Client: The target is a protein often found in actinomycetes clustered with signal peptidase and/or RNaseHII, from Actinomycetota.

Target sequence: MSAYDIEAYENEQQLELYHEYRDVVGLFNFVVETERRFYLANYADVQMHQSAAGDIYFEVVMDDVWVWDIYRPSRFVKRVRVVTFKDVNVEELNKPEIEMPPSQV

Starting nanobody: EVQLVESGGGLVQAGGSLRLSCAASGFIDDTIFEGWYRQAPGKQRVVVASISSFGYTNYPDSVKGRFTISRDNAKNTVYLQMNSLKPEDTAVYYCAKTGFGGGGLITHWGQGTQVTVSS

This is the structural model for those sequences.
Amino acid sequence: MSAYDIEAYENEQQLELYHEYRDVVGLFNFVVETERRFYLANYADVQMHQSAAGDIYFEVVMDDVWVWDIYRPSRFVKRVRVVTFKDVNVEELNKPEIEMPPSQV
Amino acid sequence: EVQLVESGGGLVQAGGSLRLSCAASGFIDDTIFEGWYRQAPGKQRVVVASISSFGYTNYPDSVKGRFTISRDNAKNTVYLQMNSLKPEDTAVYYCAKTGFGGGGLITHWGQGTQVTVSS
Repeated sequence: MSAYDIEAYENEQQLELYHEYRDVVGLFNFVVETERRFYLANYADVQMHQSAAGDIYFEVVMDDVWVWDIYRPSRFVKRVRVVTFKDVNVEELNKPEIEMPPSQV
Repeated sequence: EVQLVESGGGLVQAGGSLRLSCAASGFIDDTIFEGWYRQAPGKQRVVVASISSFGYTNYPDSVKGRFTISRDNAKNTVYLQMNSLKPEDTAVYYCAKTGFGGGGLITHWGQGTQVTVSS
């Protein structure tokens, strides 16, 4: 398998993921972004903790989650818990009416 | 075989209210979302209310505060309470259940119920 074949496969999977994202984004209340992943969620809670060494870290708990990950067989997860020493971005989505493609109807 | 049947549609004057019901027959495993969609003439179908398997609700701004989705799991029925109706709410309303099956996302649809809001 050539490097071109691998790149083409990943590009195709990213396009499919984007279409899935467009189909489902209207069903979620929040965007959550960590250093490693983009999530859609209907519930998000961020708590700050301190390690035994004194370092600040965040625990993020999300319910009804869609994960932007081309390698997952299913991107919908009931609950996700992330622990990170990096910043976490949580945004409540604006909710204009979202048109659904016929394949989703 | 899963079947969804909407009821409660009809003609109502602006400012009025309607309550839609969606009764499901058959079993749907792995349901992630249940919701109400509407399709106005010449337009694409759009979501107007959803409720997750954990009970979290979601609404577009155009109906937020006026529409309320609820679920009665004992009756396998989902409701849409529509208040302060406007002529732009005129559409066919469909209930839907979305879940995984066959390696992908699958949505089961009802046949639709007409809601007409006169000015």

Consultant: All structures and binding changes here are computational predictions, not measurements.

Client: Numbering sequentially along each chain, what do the binder mutations S50→E and Y56→E do in CDR2?

Consultant: S50 grazes target L27, while Y56 rests against target N42, Y43 and D63 and hydrogen-bonds to D63. The pair brings a large predicted loss, with no reliable bound arrangement. Added negative charge near an acidic patch may be responsible, but neither mutation is isolated.

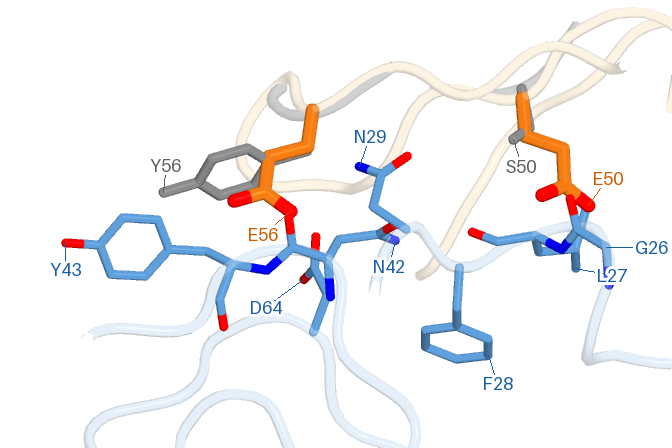
Binder S50→E and Y56→E overlaid on the earlier pose near target L27, N42 and Y43, with old side chains gray, new ones orange and target residues blue. Only one of the repeated predictions is pictured each time, with dashes for its possible hydrogen bonds; the text follows the consensus of the predictions, so the two can differ.

Client: What about S50→Y with N58→Y?

Consultant: S50 has only that glancing contact, but N58, also in CDR2, lies against target L27 and F28 and hydrogen-bonds to N29 and K95. The modelled interaction gets much weaker, and the binder's placement becomes uncertain. Two aromatic rings may need more room than this surface offers.

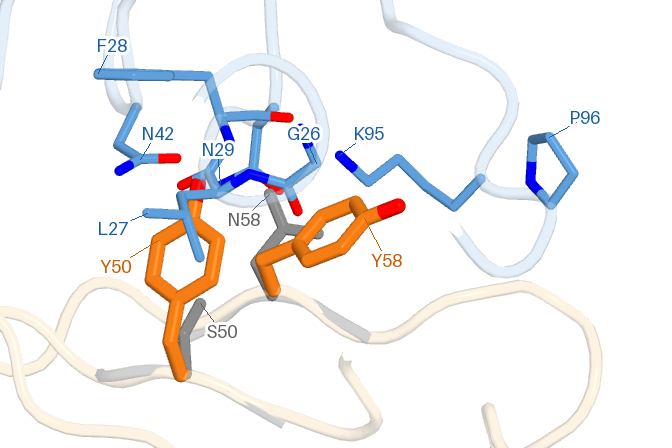
Binder S50→Y and N58→Y overlaid on the earlier pose near target L27, F28, N29 and K95.

Client: How does F33→D fare in CDR1?

Consultant: F33 nestles against target L27, F28 and F76. There is a large predicted loss, and no dependable pose emerges. A short, charged side chain probably cannot cover those hydrophobic residues, and burying it would mean stripping away its water.

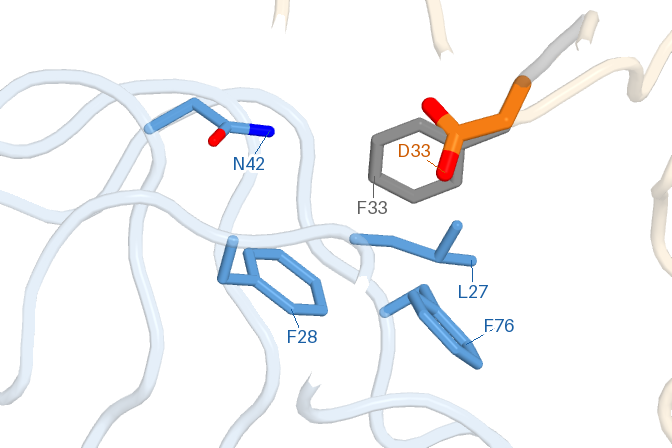
Binder F33→D overlaid on the earlier pose beside target L27, F28 and F76.

Client: And the opposite charge, F33→K?

Consultant: This removes the same ring from the same hydrophobic patch, and the modelled interaction is far weaker. The new contacts cannot be assigned with confidence. Since both charges fare badly, the patch seems to need a nonpolar partner.

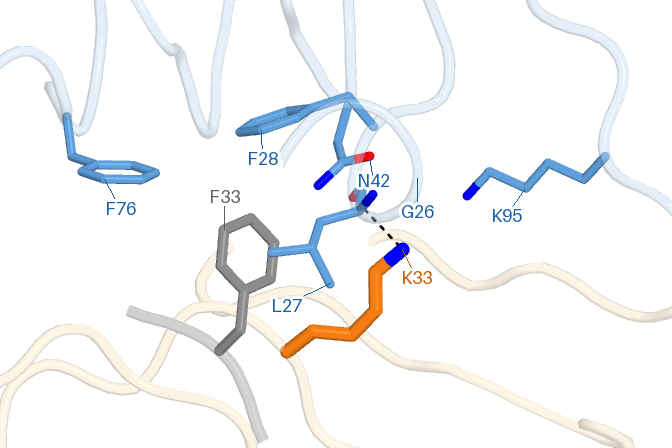
Binder F33→K with target L27, F28 and F76.

Client: What happens with F54→H and T57→N in CDR2?

Consultant: F54 leans on target D63, D64 and K78, and T57 just brushes target N29. Together they give a large predicted loss. With no trustworthy pose, the contacts cannot explain it or show which mutation matters.

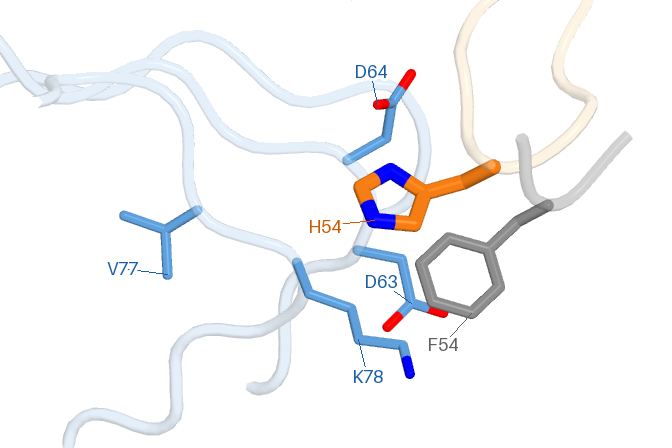
Binder F54→H with target D63, D64 and K78.

Client: How about S53→E with N58→T?

Consultant: S53, in CDR2, scarcely reaches target D64, while N58 engages target L27, F28, N29 and K95. This step yields a predicted gain, so both mutations carry forward into the incumbent, the best design so far.

T58 hydrogen-bonds to target N42 and the backbone of L27, and sits against L27 and K95. E53 has no lasting contact. Elsewhere, binder L105 picks up target V24, while binder S52 and F54 lose packing against target D64 and D63, respectively. Threonine's compact mix of hydroxyl and methyl groups may suit this partly polar site, though the credit belongs to the pair.

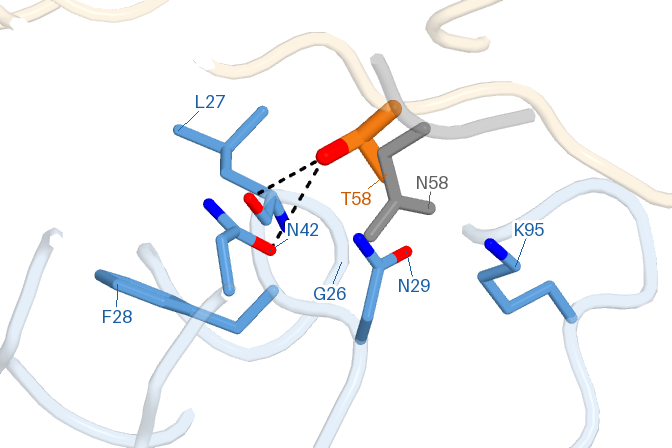
Binder N58→T with target L27, N42 and K95.

Client: On that incumbent, what do F33→K and F54→S do?

Consultant: F33 covers target L27, F28 and F76, and F54 now touches target D64 and K78. The modelled interaction weakens sharply, leaving no convincing pose. Lysine at 33 is already damaging alone in the starting design, so this says little about serine at 54.

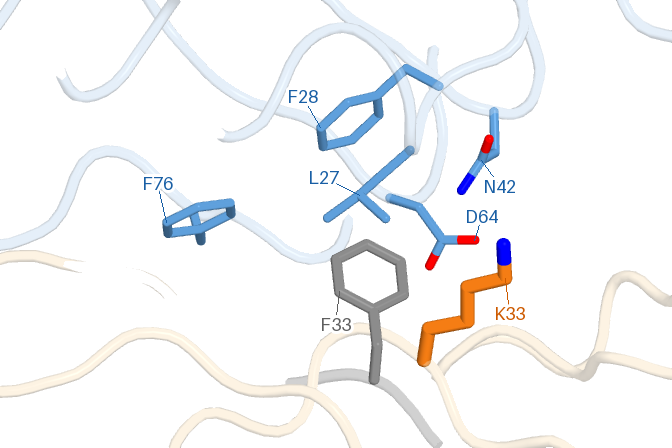
Binder F33→K with target L27, F28, D64 and F76.

Client: What does S52→R do in CDR2?

Consultant: S52 hydrogen-bonds to target D64. Replacing it causes a large predicted loss, with the binding geometry unresolved. Arginine could in principle pair with aspartate, but it is probably too long for a spot that serine already spans.

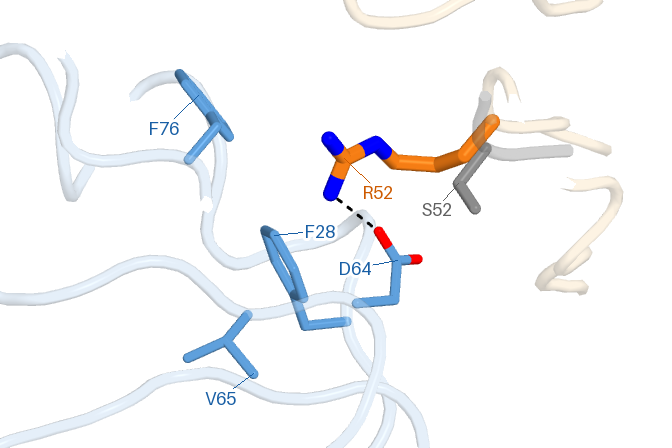
Binder S52→R with target F28, D64 and F76.

Client: And T58→Y?

Consultant: T58 has its hydrogen bonds to target N42 and the L27 backbone, and touches L27 and K95. The result is a predicted loss. Y58 rests only on target K95, and the binder shifts. Its F33 leaves target F76, its R38 loses a salt bridge to target E97, and its D61 loses a backbone hydrogen bond to target K95. The bulky ring likely pushes the surfaces out of register.

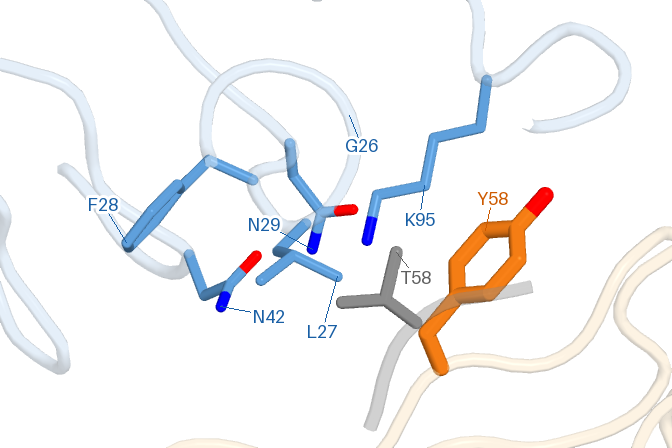
Binder T58→Y with target L27, N42 and K95.

Client: How does F54→Q fare?

Consultant: The F54 ring lies against target D64 and K78. The modelled interaction gets stronger, and Q54 joins the incumbent. Glutamine keeps touching K78 and hydrogen-bonds to its backbone and to D64. A flexible amide plausibly suits this polar patch because it offers bonds that a phenyl ring cannot.

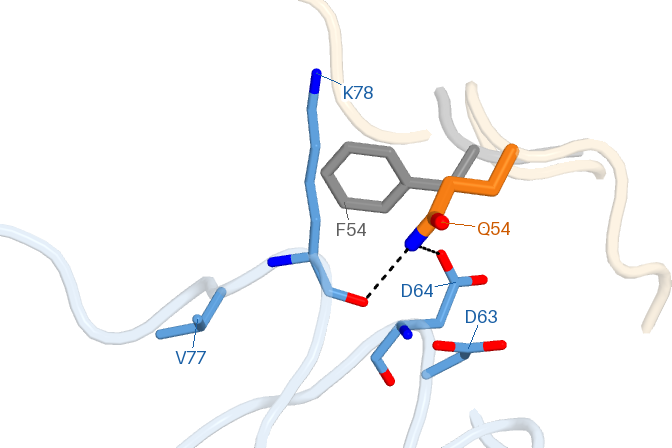
Binder F54→Q with target D64 and K78.

Client: What about S52→F with Y56→I?

Consultant: S52 bonds to target D64, while Y56 bonds to target D63 and lies across N42, Y43, D63 and D64. A large predicted loss follows, without a credible bound structure. Both hydroxyls disappear and position 52 grows much bulkier, and either change could contribute.

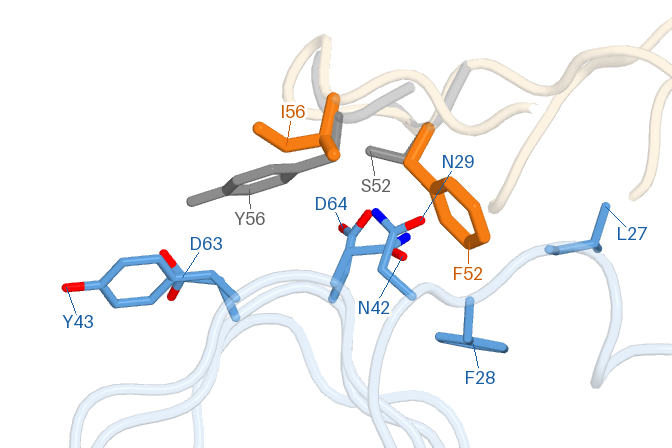
Binder S52→F and Y56→I overlaid on the earlier pose near target N42, Y43, D63 and D64.

Client: And F33→S with T58→Y?

Consultant: F33 still covers target L27, F28 and F76. In this incumbent, T58 bonds to the target's L27 backbone and touches L27 and N29. The modelled interaction becomes much weaker, and the binder cannot be placed reliably. Lost hydrophobic cover may combine with crowding at 58.

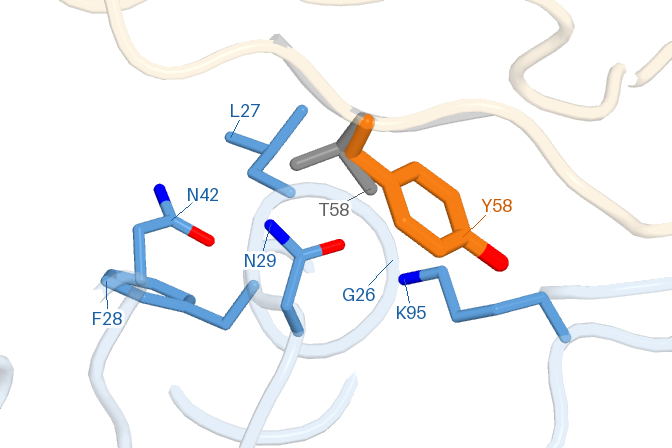
Binder T58→Y overlaid on the earlier pose near target L27, F28 and N29.

Client: What does T98→I do in CDR3?

Consultant: T98 makes no consistent contact with the target. This step gives a predicted gain, and I98 enters the incumbent. Isoleucine reaches target L27, probably extending the hydrophobic cover that binder F33 provides.

The rest of the loop adjusts too. Binder F100 trades target S74 for V24 and W66, and binder L105 trades target F76 for D23. In CDR2, Y56 lets go of target D64. The benefit may partly reflect this repacking.

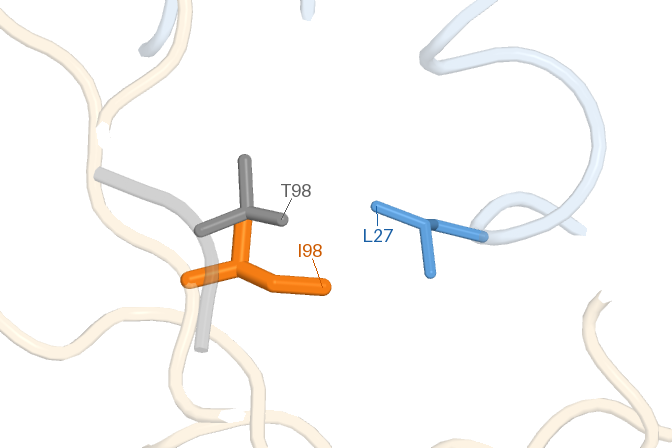
Binder T98→I with target L27.

Client: How about T58→L?

Consultant: T58 now bonds to the backbone of target G26 and sits against L27, F28 and N29. The predicted loss is large. Leucine touches target L27, F28 and K95, but its side chain cannot hydrogen-bond. Binder V47 loses target G26, and binder F100 leaves target V24 and W66 for S74. Binder Y56 and L105 also regain their earlier contacts. Hydrophobic contact alone seems a poor substitute for threonine's small size and hydroxyl.

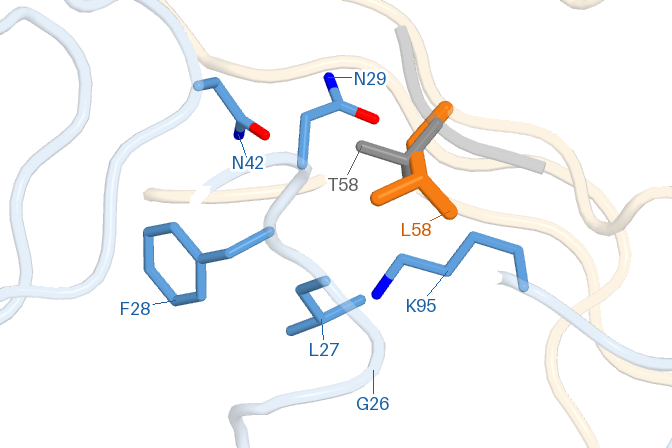
Binder T58→L with target G26, L27, F28 and K95.

Client: And T58→Y on this incumbent?

Consultant: It replaces the same threonine, anchored to the target's G26 backbone. The modelled interaction gets far weaker, and no clear pose remains. That fits the idea that position 58 has little room for a large side chain, even one bearing a hydroxyl.

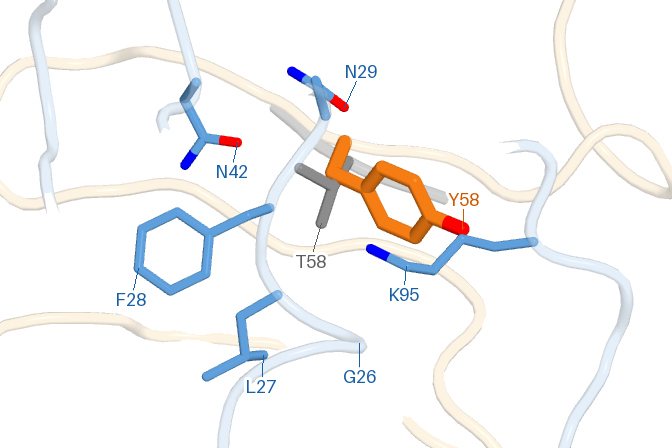
Binder T58→Y with target G26, L27, F28 and N29.

Client: What happens with T31→V and F33→S in CDR1?

Consultant: T31 has no stable target contact, whereas F33 lies on target L27, F28 and F76. The pair produces a large predicted loss. V31 likewise finds no steady partner, and S33 only skims L27. Binder Q54 loses its bond to target D64, binder T58 its bond to target G26, and binder I98 its contact with target L27, although binder F100 and L105 regain target S74 and F76. Removing the ring is the likelier cause, but this step does not isolate it.

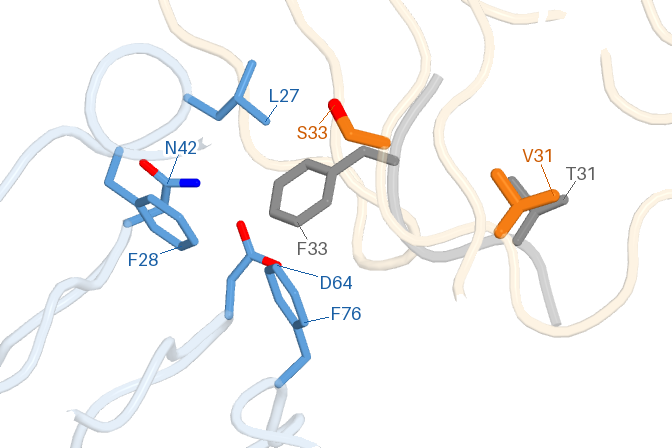
Binder T31→V and F33→S with target L27, F28 and F76.

Client: Which design ranks highest overall?

Consultant: The incumbent carrying S53→E, F54→Q, N58→T and T98→I shows a large predicted gain over the start, with a confidently modelled interface.

Its sequence: EVQLVESGGGLVQAGGSLRLSCAASGFIDDTIFEGWYRQAPGKQRVVVASISEQGYTTYPDSVKGRFTISRDNAKNTVYLQMNSLKPEDTAVYYCAKIGFGGGGLITHWGQGTQVTVSS

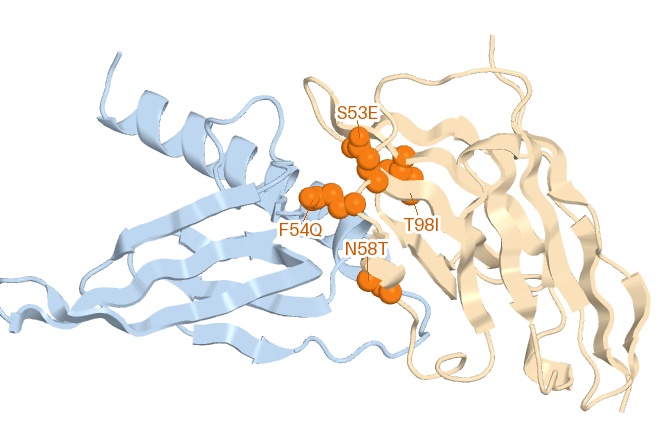
The whole final complex, with the target pale blue, the binder pale orange and binder side chains E53, Q54, T58 and I98 as orange spheres.

Client: What does this target want from a binder?

Consultant: The predictions favor hydrophobic cover over target L27, F28 and F76, supplied by binder F33 with I32 and I98, and extended by binder F100 and L105 toward target V24.

In CDR2 they favor well-fitted hydrogen-bonding side chains: a small serine at 52 for target D64, glutamine at 54 for target D64 and K78, and compact threonine at 58 for the target backbone around G26 and L27. Binder Y56 also appears worth keeping for target D63, though it is only changed in pairs. The framework adds contacts untested by mutation, with binder R38 and S62 holding target E97 and binder D61 pairing with the target's K95 backbone.

The predictions argue against charge at binder position 33, and probably against shrinking it. They also disfavor bulk at 52, and leucine or tyrosine at 58.